The starting design was a 91-residue minibinder modelled against a glutathione transferase. Its second and fourth helices made most of the contacts, joined by the third helix and the loop before the second. All structures and effects reported here come from computational prediction, not measurement.

Target: VSFSLMFWNHIHFLCLAQPIRLLLEYTGTKYEEKFYSCGDAPNYDKSCWFNEKEKLGMDFPNLPYLEDGDTKVVQSNAILRYIARKHNLCGETEEEQMRVDILENQAMDFRNGFVQLCYGDFDKSKSCYTDKLPGTLKQFSDFLGDRKWFAGDKITFVDFIMYELLDQHRMFDPACLDDYKNLRCFLDRFESLEKIAEYMKSNKFMKTPVNSKMAKWGNKKE

Starting binder: GKLSSEEIEKFAKKILKKAKEKGLLKNFSIQGDSMEEAQFEIAEFGMNLLEKFAEEDGDEELELIYNNPRQARVFLMYFSMYFNDVYKKSQ

Modelled complex:
């Protein structure tokens, strides 16, 4: 089965596609990535997406979206669940499914708060966010407890969301996880998954999307 | 050569300030009507500026950031964080 994942060209950072990309790699699902990009100064032409957006024939057109044959799926959590359903990564027991549902929504709140920091008034919000962050992380640490994965013994798609969120916060504040050993162990466990470790060492990870433009840099004479 | 998060933050602020001084913010506008679209438009802009100034200035540290996906992600994080203030003042 081959999917097409559509998103903006430089969308690794804060983009909703990274958990999707990690899940596709973990499940061994073949996929192609197709990019929309902006033109250069002075016009910054974005017509490749904005002229196409309303012609896609989908409800709530947005990026990223997934194509699976004639099926188009928008909304990152819906895309994750669509893939996860095909691989039994949505929780098996009622308790696991409840924990998946709770965490999907709590992770969305956590992500939206960080996005508001990044795209709102950073200078006004910075100290409030960093003061609150330990409490927020404590809540996720307590929810994980001594479990291997957030839903229980088996990995589910929400672990991919949590990995990206915790990794983003580790990049934002390198010390933020110092008091939460189980969260640090979770990150290590996730990165040690065979398919994830292979992906993270691969040219696909090391070059997409940033490295495609860097080809002219690598071609310079020494 | 790996730059610290703090060093990358300083570069993000410098690139935004330089872009404002060179008038590169003048015609930029957010066209999307969703947060996701706006985030992506800003990220694309940030990467284009990083590439531009790395090339024009021959700056090895900007090249290091651009050539390393994880450092580029840290750069874009900080670029996005400081973007609004610089952008509003340029309008």
């Amino acid at each position: 089965v081959s999917f097409s994942l559509m998103f903006w060209n430089h969308i690794h950072f804060l983009c909703l596609a990274q958990p999707i990309r990690l899940l596709l790699e973990y499940t061994g699902t073949k996929y192609e990535e197709k990019f929309y990009s902006c033109g250069d100064a002075p016009n910054y032409d974005k017509s490749c997406w904005f002229n196409e957006k309303e012609k896609l024939g989908m409800d709530f057109p947005n990026l990223p979206y997934l194509e699976d044959g004639d099926t188009k799926v928008v909304q990152s959590n819906a895309i994750l669940r669509y893939i996860a359903r095909k691989h039994n990564l949505c929780g098996e027991t009622e308790e696991e499914q409840m924990r998946v549902d709770i965490l999907e929504n709590q992770a969305m709140d956590f992500r939206n708060g960080f996005v508001q920091l990044c795209y709102g008034d950073f200078d006004k919000s910075k100290s409030c966010y960093t003061d609150k962050l330990p409490g927020t992380l404590k809540q996720f640490s307590d929810f994980l407890g001594d479990r291997k994965w957030f839903a229980g013994d088996k990995i589910t798609f929400v672990d991919f969301i949590m990995y990206e969120l915790l990794d983003q916060h580790r990049m934002f504040d390198p010390a933020c996880l110092d008091d939460y050993k189980n969260l640090r162990c979770f990150l290590d466990r996730f990165e040690s998954l065979e398919k994830i470790a292979e992906y993270m060492k691969s040219n696909k990870f090391m070059k997409t999307p940033v490295n495609s433009k860097m080809a002219k840099w690598g071609n310079k004479k020494e | 050569g790996k730059l610290s998060s703090e060093e990358i933050e300083k570069f993000a602020k410098k690139i935004l300030k330089k872009a404002k001084e060179k008038g590169l913010l003048k015609n930029f506008s957010i066209q999307g009507d969703s947060m996701e679209e706006a985030q992506f438009e800003i990220a694309e802009f940030g990467m284009n500026l990083l590439e531009k100034f790395a090339e024009e200035d021959g700056d090895e540290e900007l090249e290091l950031i651009y050539n390393n996906p994880r450092q580029a992600r840290v750069f874009l994080m900080y670029f996005s964080m400081y973007f609004n203030d610089v952008y509003k003042k340029s309008q």

## Variant 1

L24K+F28Y+Y66P changed binder residues Leu24 and Phe28, both touching target Tyr44, and Tyr66, which lay against target Met214 and Trp217. The ranking was essentially unchanged. Lys24 lost a backbone hydrogen bond and Pro66 left Trp217, possibly offset by Tyr28 hydrogen-bonding to target Lys46.

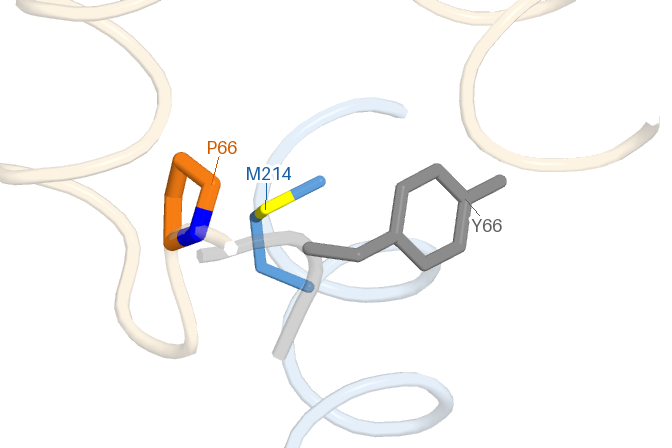
Y66P near target Met214, with the old side chain gray, the new one orange and target residues blue. The close-ups each come from a single predicted structure, whose polar contacts are dashed; a bond that most other predictions lack is treated as absent in the text.

## Variant 2

E63S+R70L+R73A replaced Glu63, which touched target Trp217, and arginines salt-bridged to target Asp167 and Glu164. The variant ranked worse. It could not be placed reliably, perhaps because those acids had lost their partners.

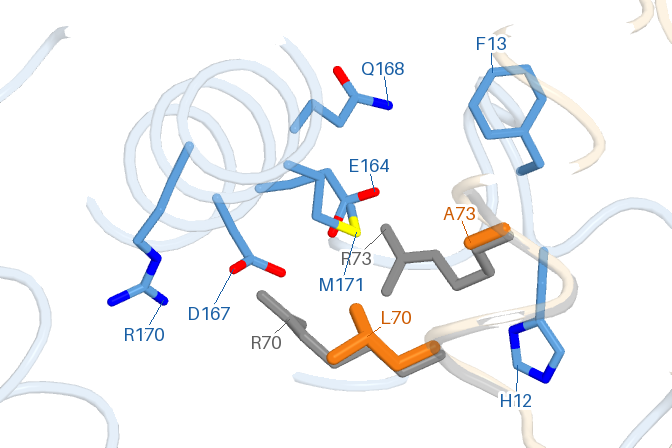
R70L and R73A overlaid on the earlier pose, near target Glu164 and Asp167.

## Variant 3

In S34H+E37I+E55W, Ser34 had hydrogen-bonded to target Asn62, while the glutamates had paired with target Lys53 and Lys216. The swaps were predicted to diminish binding sharply. The binder's position became uncertain, plausibly through lost charge pairing and added bulk.

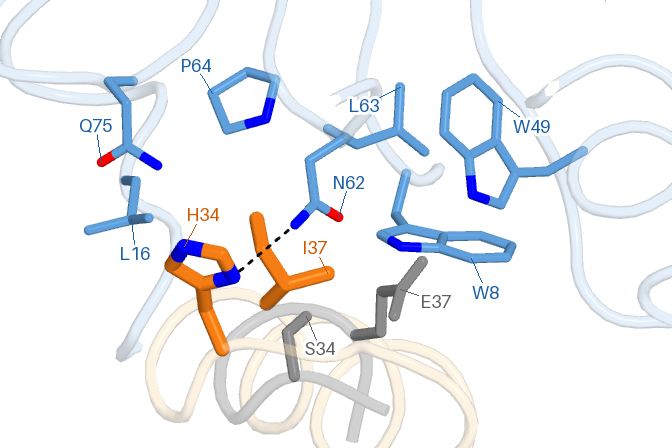
S34H and E37I near target Trp49 and Asn62.

## Variant 4

E36R+F40D+E44K altered Glu36, beside target Leu16; Phe40, against target Trp8 and Ile11; and Glu44, hydrogen-bonded to target Asn9 and His10. The modelled interface deteriorated severely. No dependable pose emerged, and reversing charges while placing an acid against nonpolar residues may explain why.

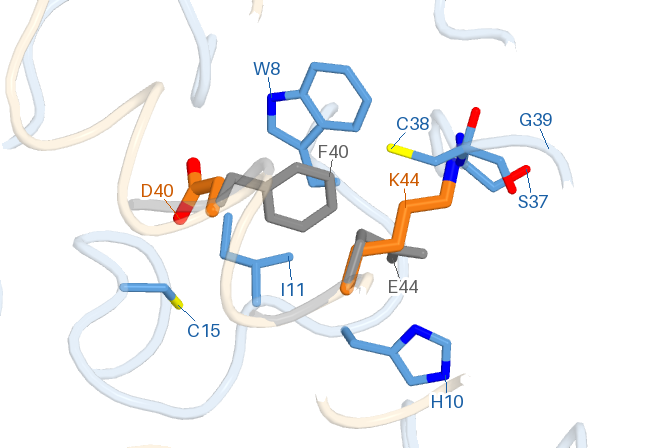
F40D and E44K overlaid on the earlier pose, near target Trp8, His10 and Ile11.

## Variant 5

Q39M+N48L+L76Q replaced Gln39, which contacted target Tyr119; Asn48, which only grazed the target; and Leu76, which rested on target Phe13. The modelled interface improved, making this the running best. Met39 reached target Leu14 as well as Tyr119, Leu48 met target Cys38, and Gln76 hydrogen-bonded to Phe13's backbone. Added nonpolar contact and a satisfied backbone group probably contributed, though no swap was tested alone.

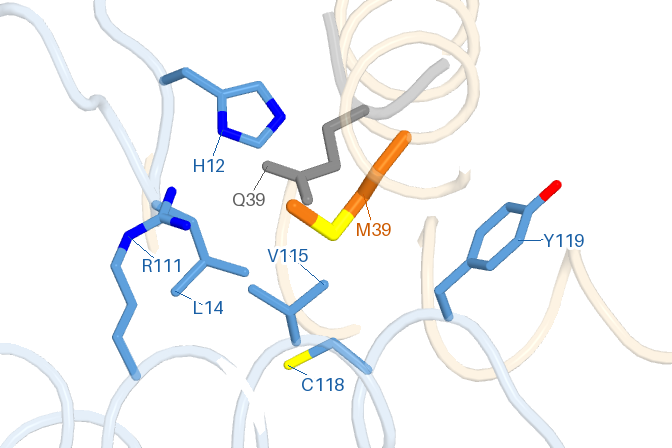
Q39M near target Leu14, Val115 and Tyr119.

## Variant 6

M81E changed a methionine nestled among target Leu117, Cys118, Phe122 and Phe172. This single swap was expected to hurt badly. Glu81 retained only Phe122, suggesting that this hydrophobic patch could not accommodate a carboxylate, which is costly to strip of water.

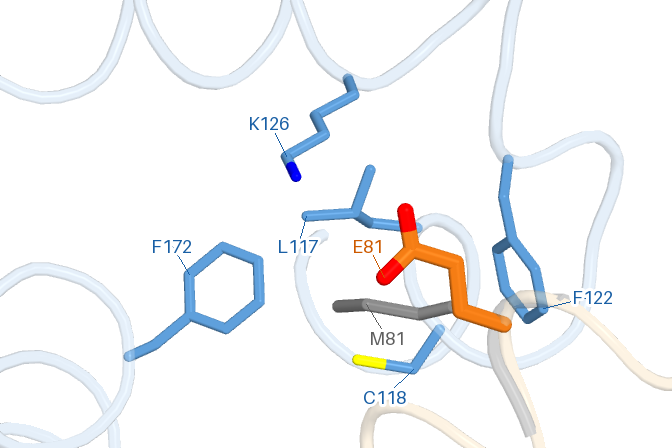
M81E near target Cys118, Phe122 and Phe172.

## Variant 7

Before L24V+E36S+Y66R, Leu24's backbone bonded to target Tyr44, Glu36 paired with target Arg111, and Tyr66 now hydrogen-bonded to target His10. The variant ranked worse. Those interactions disappeared, as did binder Glu44's hold on His10, and a backbone bond from Arg66 to target Thr208 apparently did not compensate.

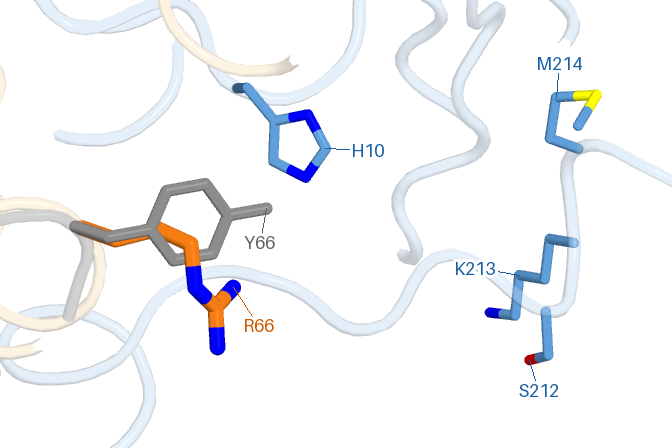
Y66R near target His10 and Met214.

## Variant 8

D85V replaced an aspartate without stable target contact in the running best. Predicted binding hardly moved. Val85 was equally detached, so the position probably contributed little.

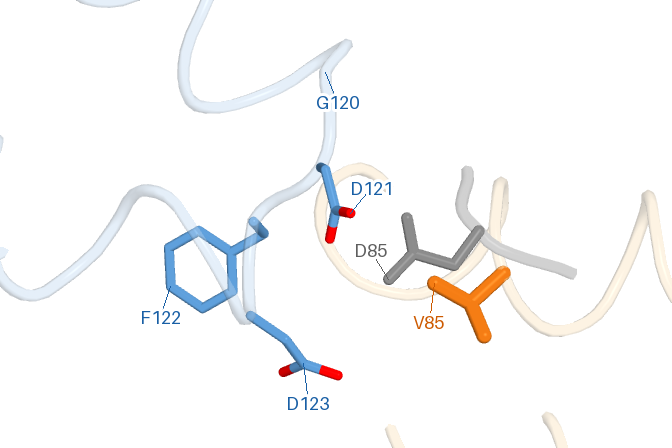
D85V near target Phe122 and Asp123.

## Variant 9

I30P+Y66L+Q76L changed Ile30, marginally touching target Lys46; Tyr66, against target His10 and Met214; and Gln76, bonded to target Phe13's backbone. The result ranked far worse. All the new residues merely brushed the target. Leucine cannot supply the side-chain hydrogen bonds of tyrosine or glutamine, a plausible cause, although proline may also have strained the loop.

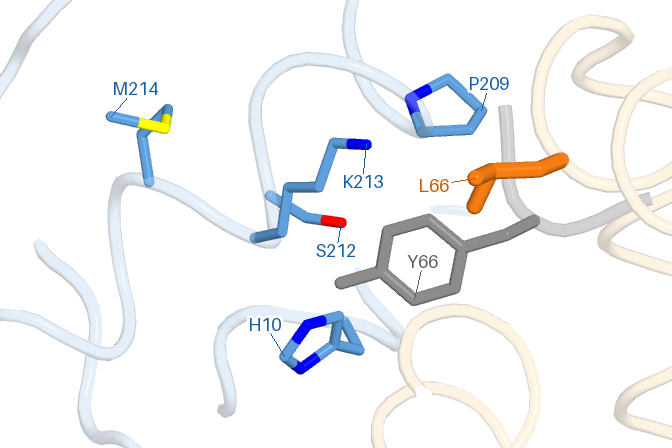
Y66L near target His10 and Met214.

## Variant 10

L24E+N27R+R70Q replaced Leu24 and Asn27, hydrogen-bonded to target Tyr44 and Pro42, and Arg70, paired with target Asp167. A large drop in binding was predicted. With no trustworthy pose, loss of the Arg70 salt bridge remained only one possible cause.

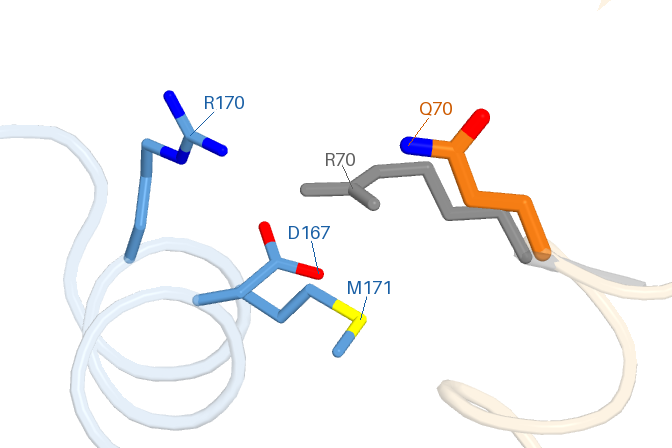
R70Q overlaid on the earlier pose, near target Asp167, Arg170 and Met171.

## Variant 11

F40M exchanged a ring lying against target Phe7, Trp8, His12 and Leu16. The swap was expected to help and joined the running best. Met40 kept these neighbours except His12. The contacts did not explain the gain, though a flexible nonpolar chain may have fitted more easily than a rigid ring.

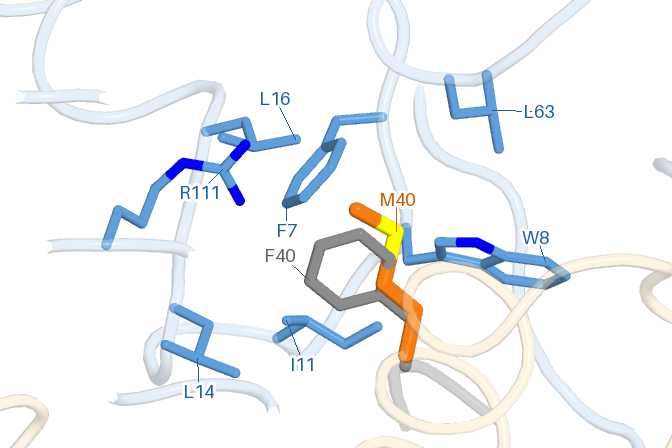
F40M near target Phe7, Trp8 and Leu16.

## Variant 12

F28W+A43E+N67F enlarged Phe28, against target Tyr44; Ala43, which had no steady contact; and Asn67, loosely near target Met206 and Thr208. The modelled interface deteriorated greatly. The binder shifted, Glu43 met target Ile11, and the binder's loop lost contacts with Tyr44 and target Pro42. Extra bulk or charge beside a nonpolar residue may have displaced it.

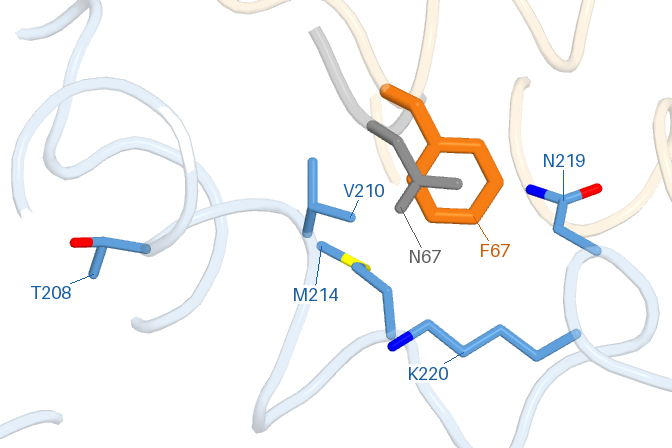
N67F near target Thr208 and Met214.

## Variant 13

F11Y+A38K+P69S changed Phe11, which lacked lasting target contact; Ala38, against target Tyr119; and Pro69, against target Met206. The combination was predicted to boost binding and became the running best. Tyr11 stayed detached and Lys38 kept Tyr119, while Ser69 hydrogen-bonded to the backbones of target Phe205 and Met206. Binder Asn67 also gained a backbone bond to target Thr208. Serine offers a hydroxyl and backbone NH that proline lacks, making it the likeliest contributor, though it was not isolated.

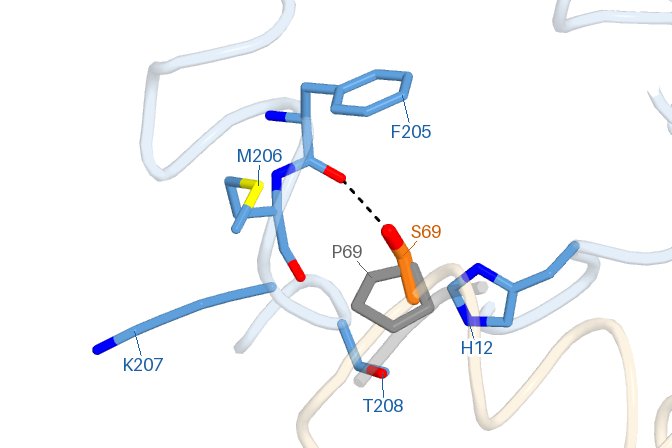
P69S near target Phe205, Met206 and Thr208.

## Variant 14

E36Q+L64Y+S69N replaced Glu36, salt-bridged to target Arg111; Leu64, glancing off target Lys221; and Ser69, bonded to target Phe205 and Met206. The swaps were expected to hurt. Asn69 kept backbone bonds and added target His12, Tyr64 made no stable contact, and Gln36 held Arg111 by a hydrogen bond. Losing the charge pair may have mattered.

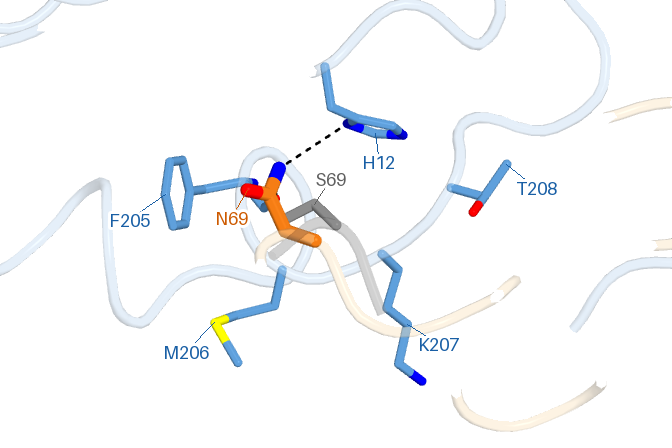
S69N near target His12, Phe205 and Met206.

## Variant 15

In E63D+Y66H+R70Y, Glu63 had touched target Trp217, Tyr66 target His10 and Trp217, and Arg70 target Asp167 and Met171. The variant ranked worse. Asp63 and His66 largely disengaged, perhaps being too short, and Tyr70 kept Met171 but could not replace the salt bridge.

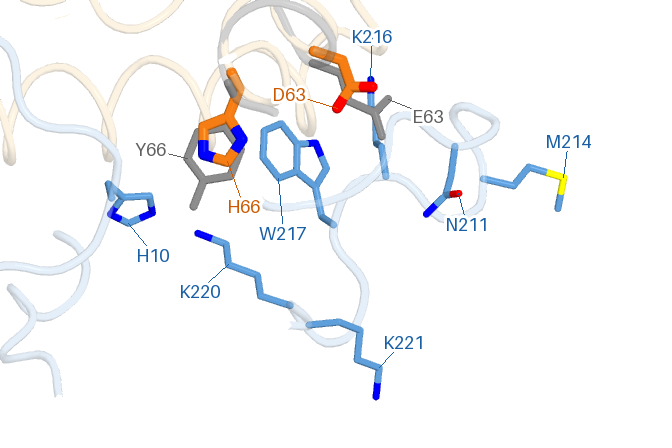
E63D and Y66H near target His10 and Trp217.

## Variant 16

F45V shrank a side chain resting on target Tyr44. The modelled interface was about as good, and the running best stood. Val45 still reached Tyr44, suggesting that a smaller nonpolar group sufficed.

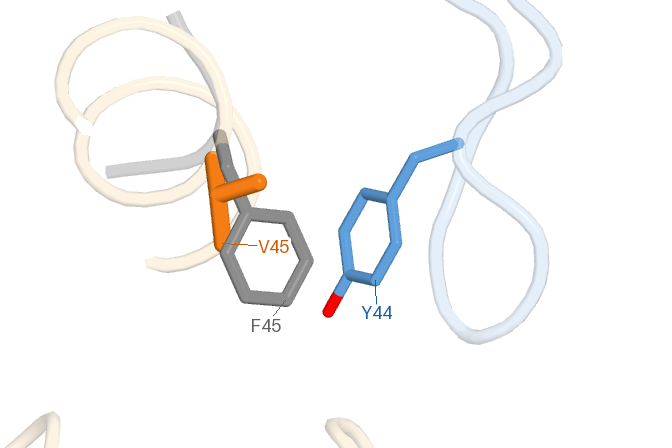
F45V beside target Tyr44.

## Variant 17

E36D shortened the acid that touched target Leu16 and paired with target Arg111. It ranked about level and was not kept. Asp36 lost Leu16 but preserved the salt bridge, implying that charge mattered more than length.

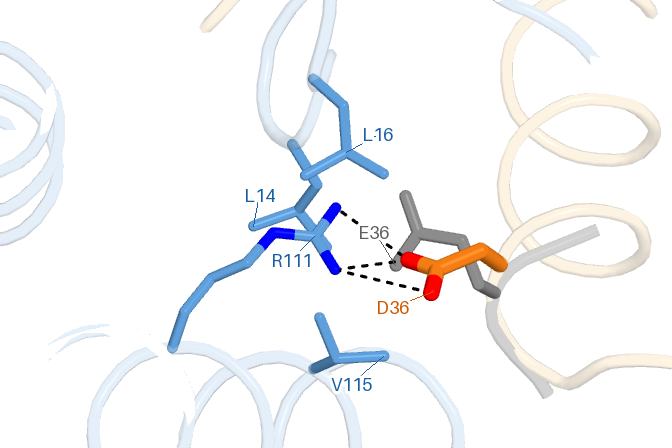
E36D near target Leu16 and Arg111.

## The final design and the target's preferences

Variant 13 was the overall best, carrying F11Y+A38K+Q39M+F40M+N48L+P69S+L76Q. It ranked far better than the start, with a confidently predicted interface.

Final binder: GKLSSEEIEKYAKKILKKAKEKGLLKNFSIQGDSMEEKMMEIAEFGMLLLEKFAEEDGDEELELIYNNSRQARVFQMYFSMYFNDVYKKSQ

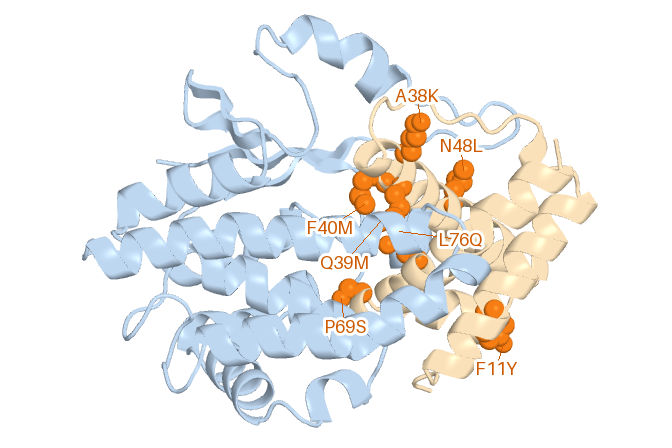
The final complex, with the target pale blue, the binder pale orange and changed side chains as orange spheres.

The predictions favored flexible nonpolar side chains against the target's hydrophobic patches. Single swaps gave the clearest support, for binder Met81 beside target Phe122 and Phe172, and for Met40, which finally rested on target Ile11. Met39 against target Leu14 and Tyr119, and Leu48 near target Tyr44, fitted the same pattern.

Evidence from combined swaps favored hydrogen-bonding side chains where the target exposed its backbone: binder Ser69 at target Phe205 and Met206, and Gln76 at target His10, His12 and Phe13. It also supported keeping binder Tyr66 against target His10 and Trp217, although proline had been tolerated there in the starting design. Complementary charges appeared useful, with binder Arg70 and Arg73 facing target Asp167 and Glu164, an acid at binder position 36 facing target Arg111, and binder Glu37 facing target Lys53.

Binder positions 45 and 85 tolerated valine. The predictions disfavored an acid at position 81 and, less certainly, acids at 40 and 43, removal of those salt bridges, and larger rings at 28 and 67.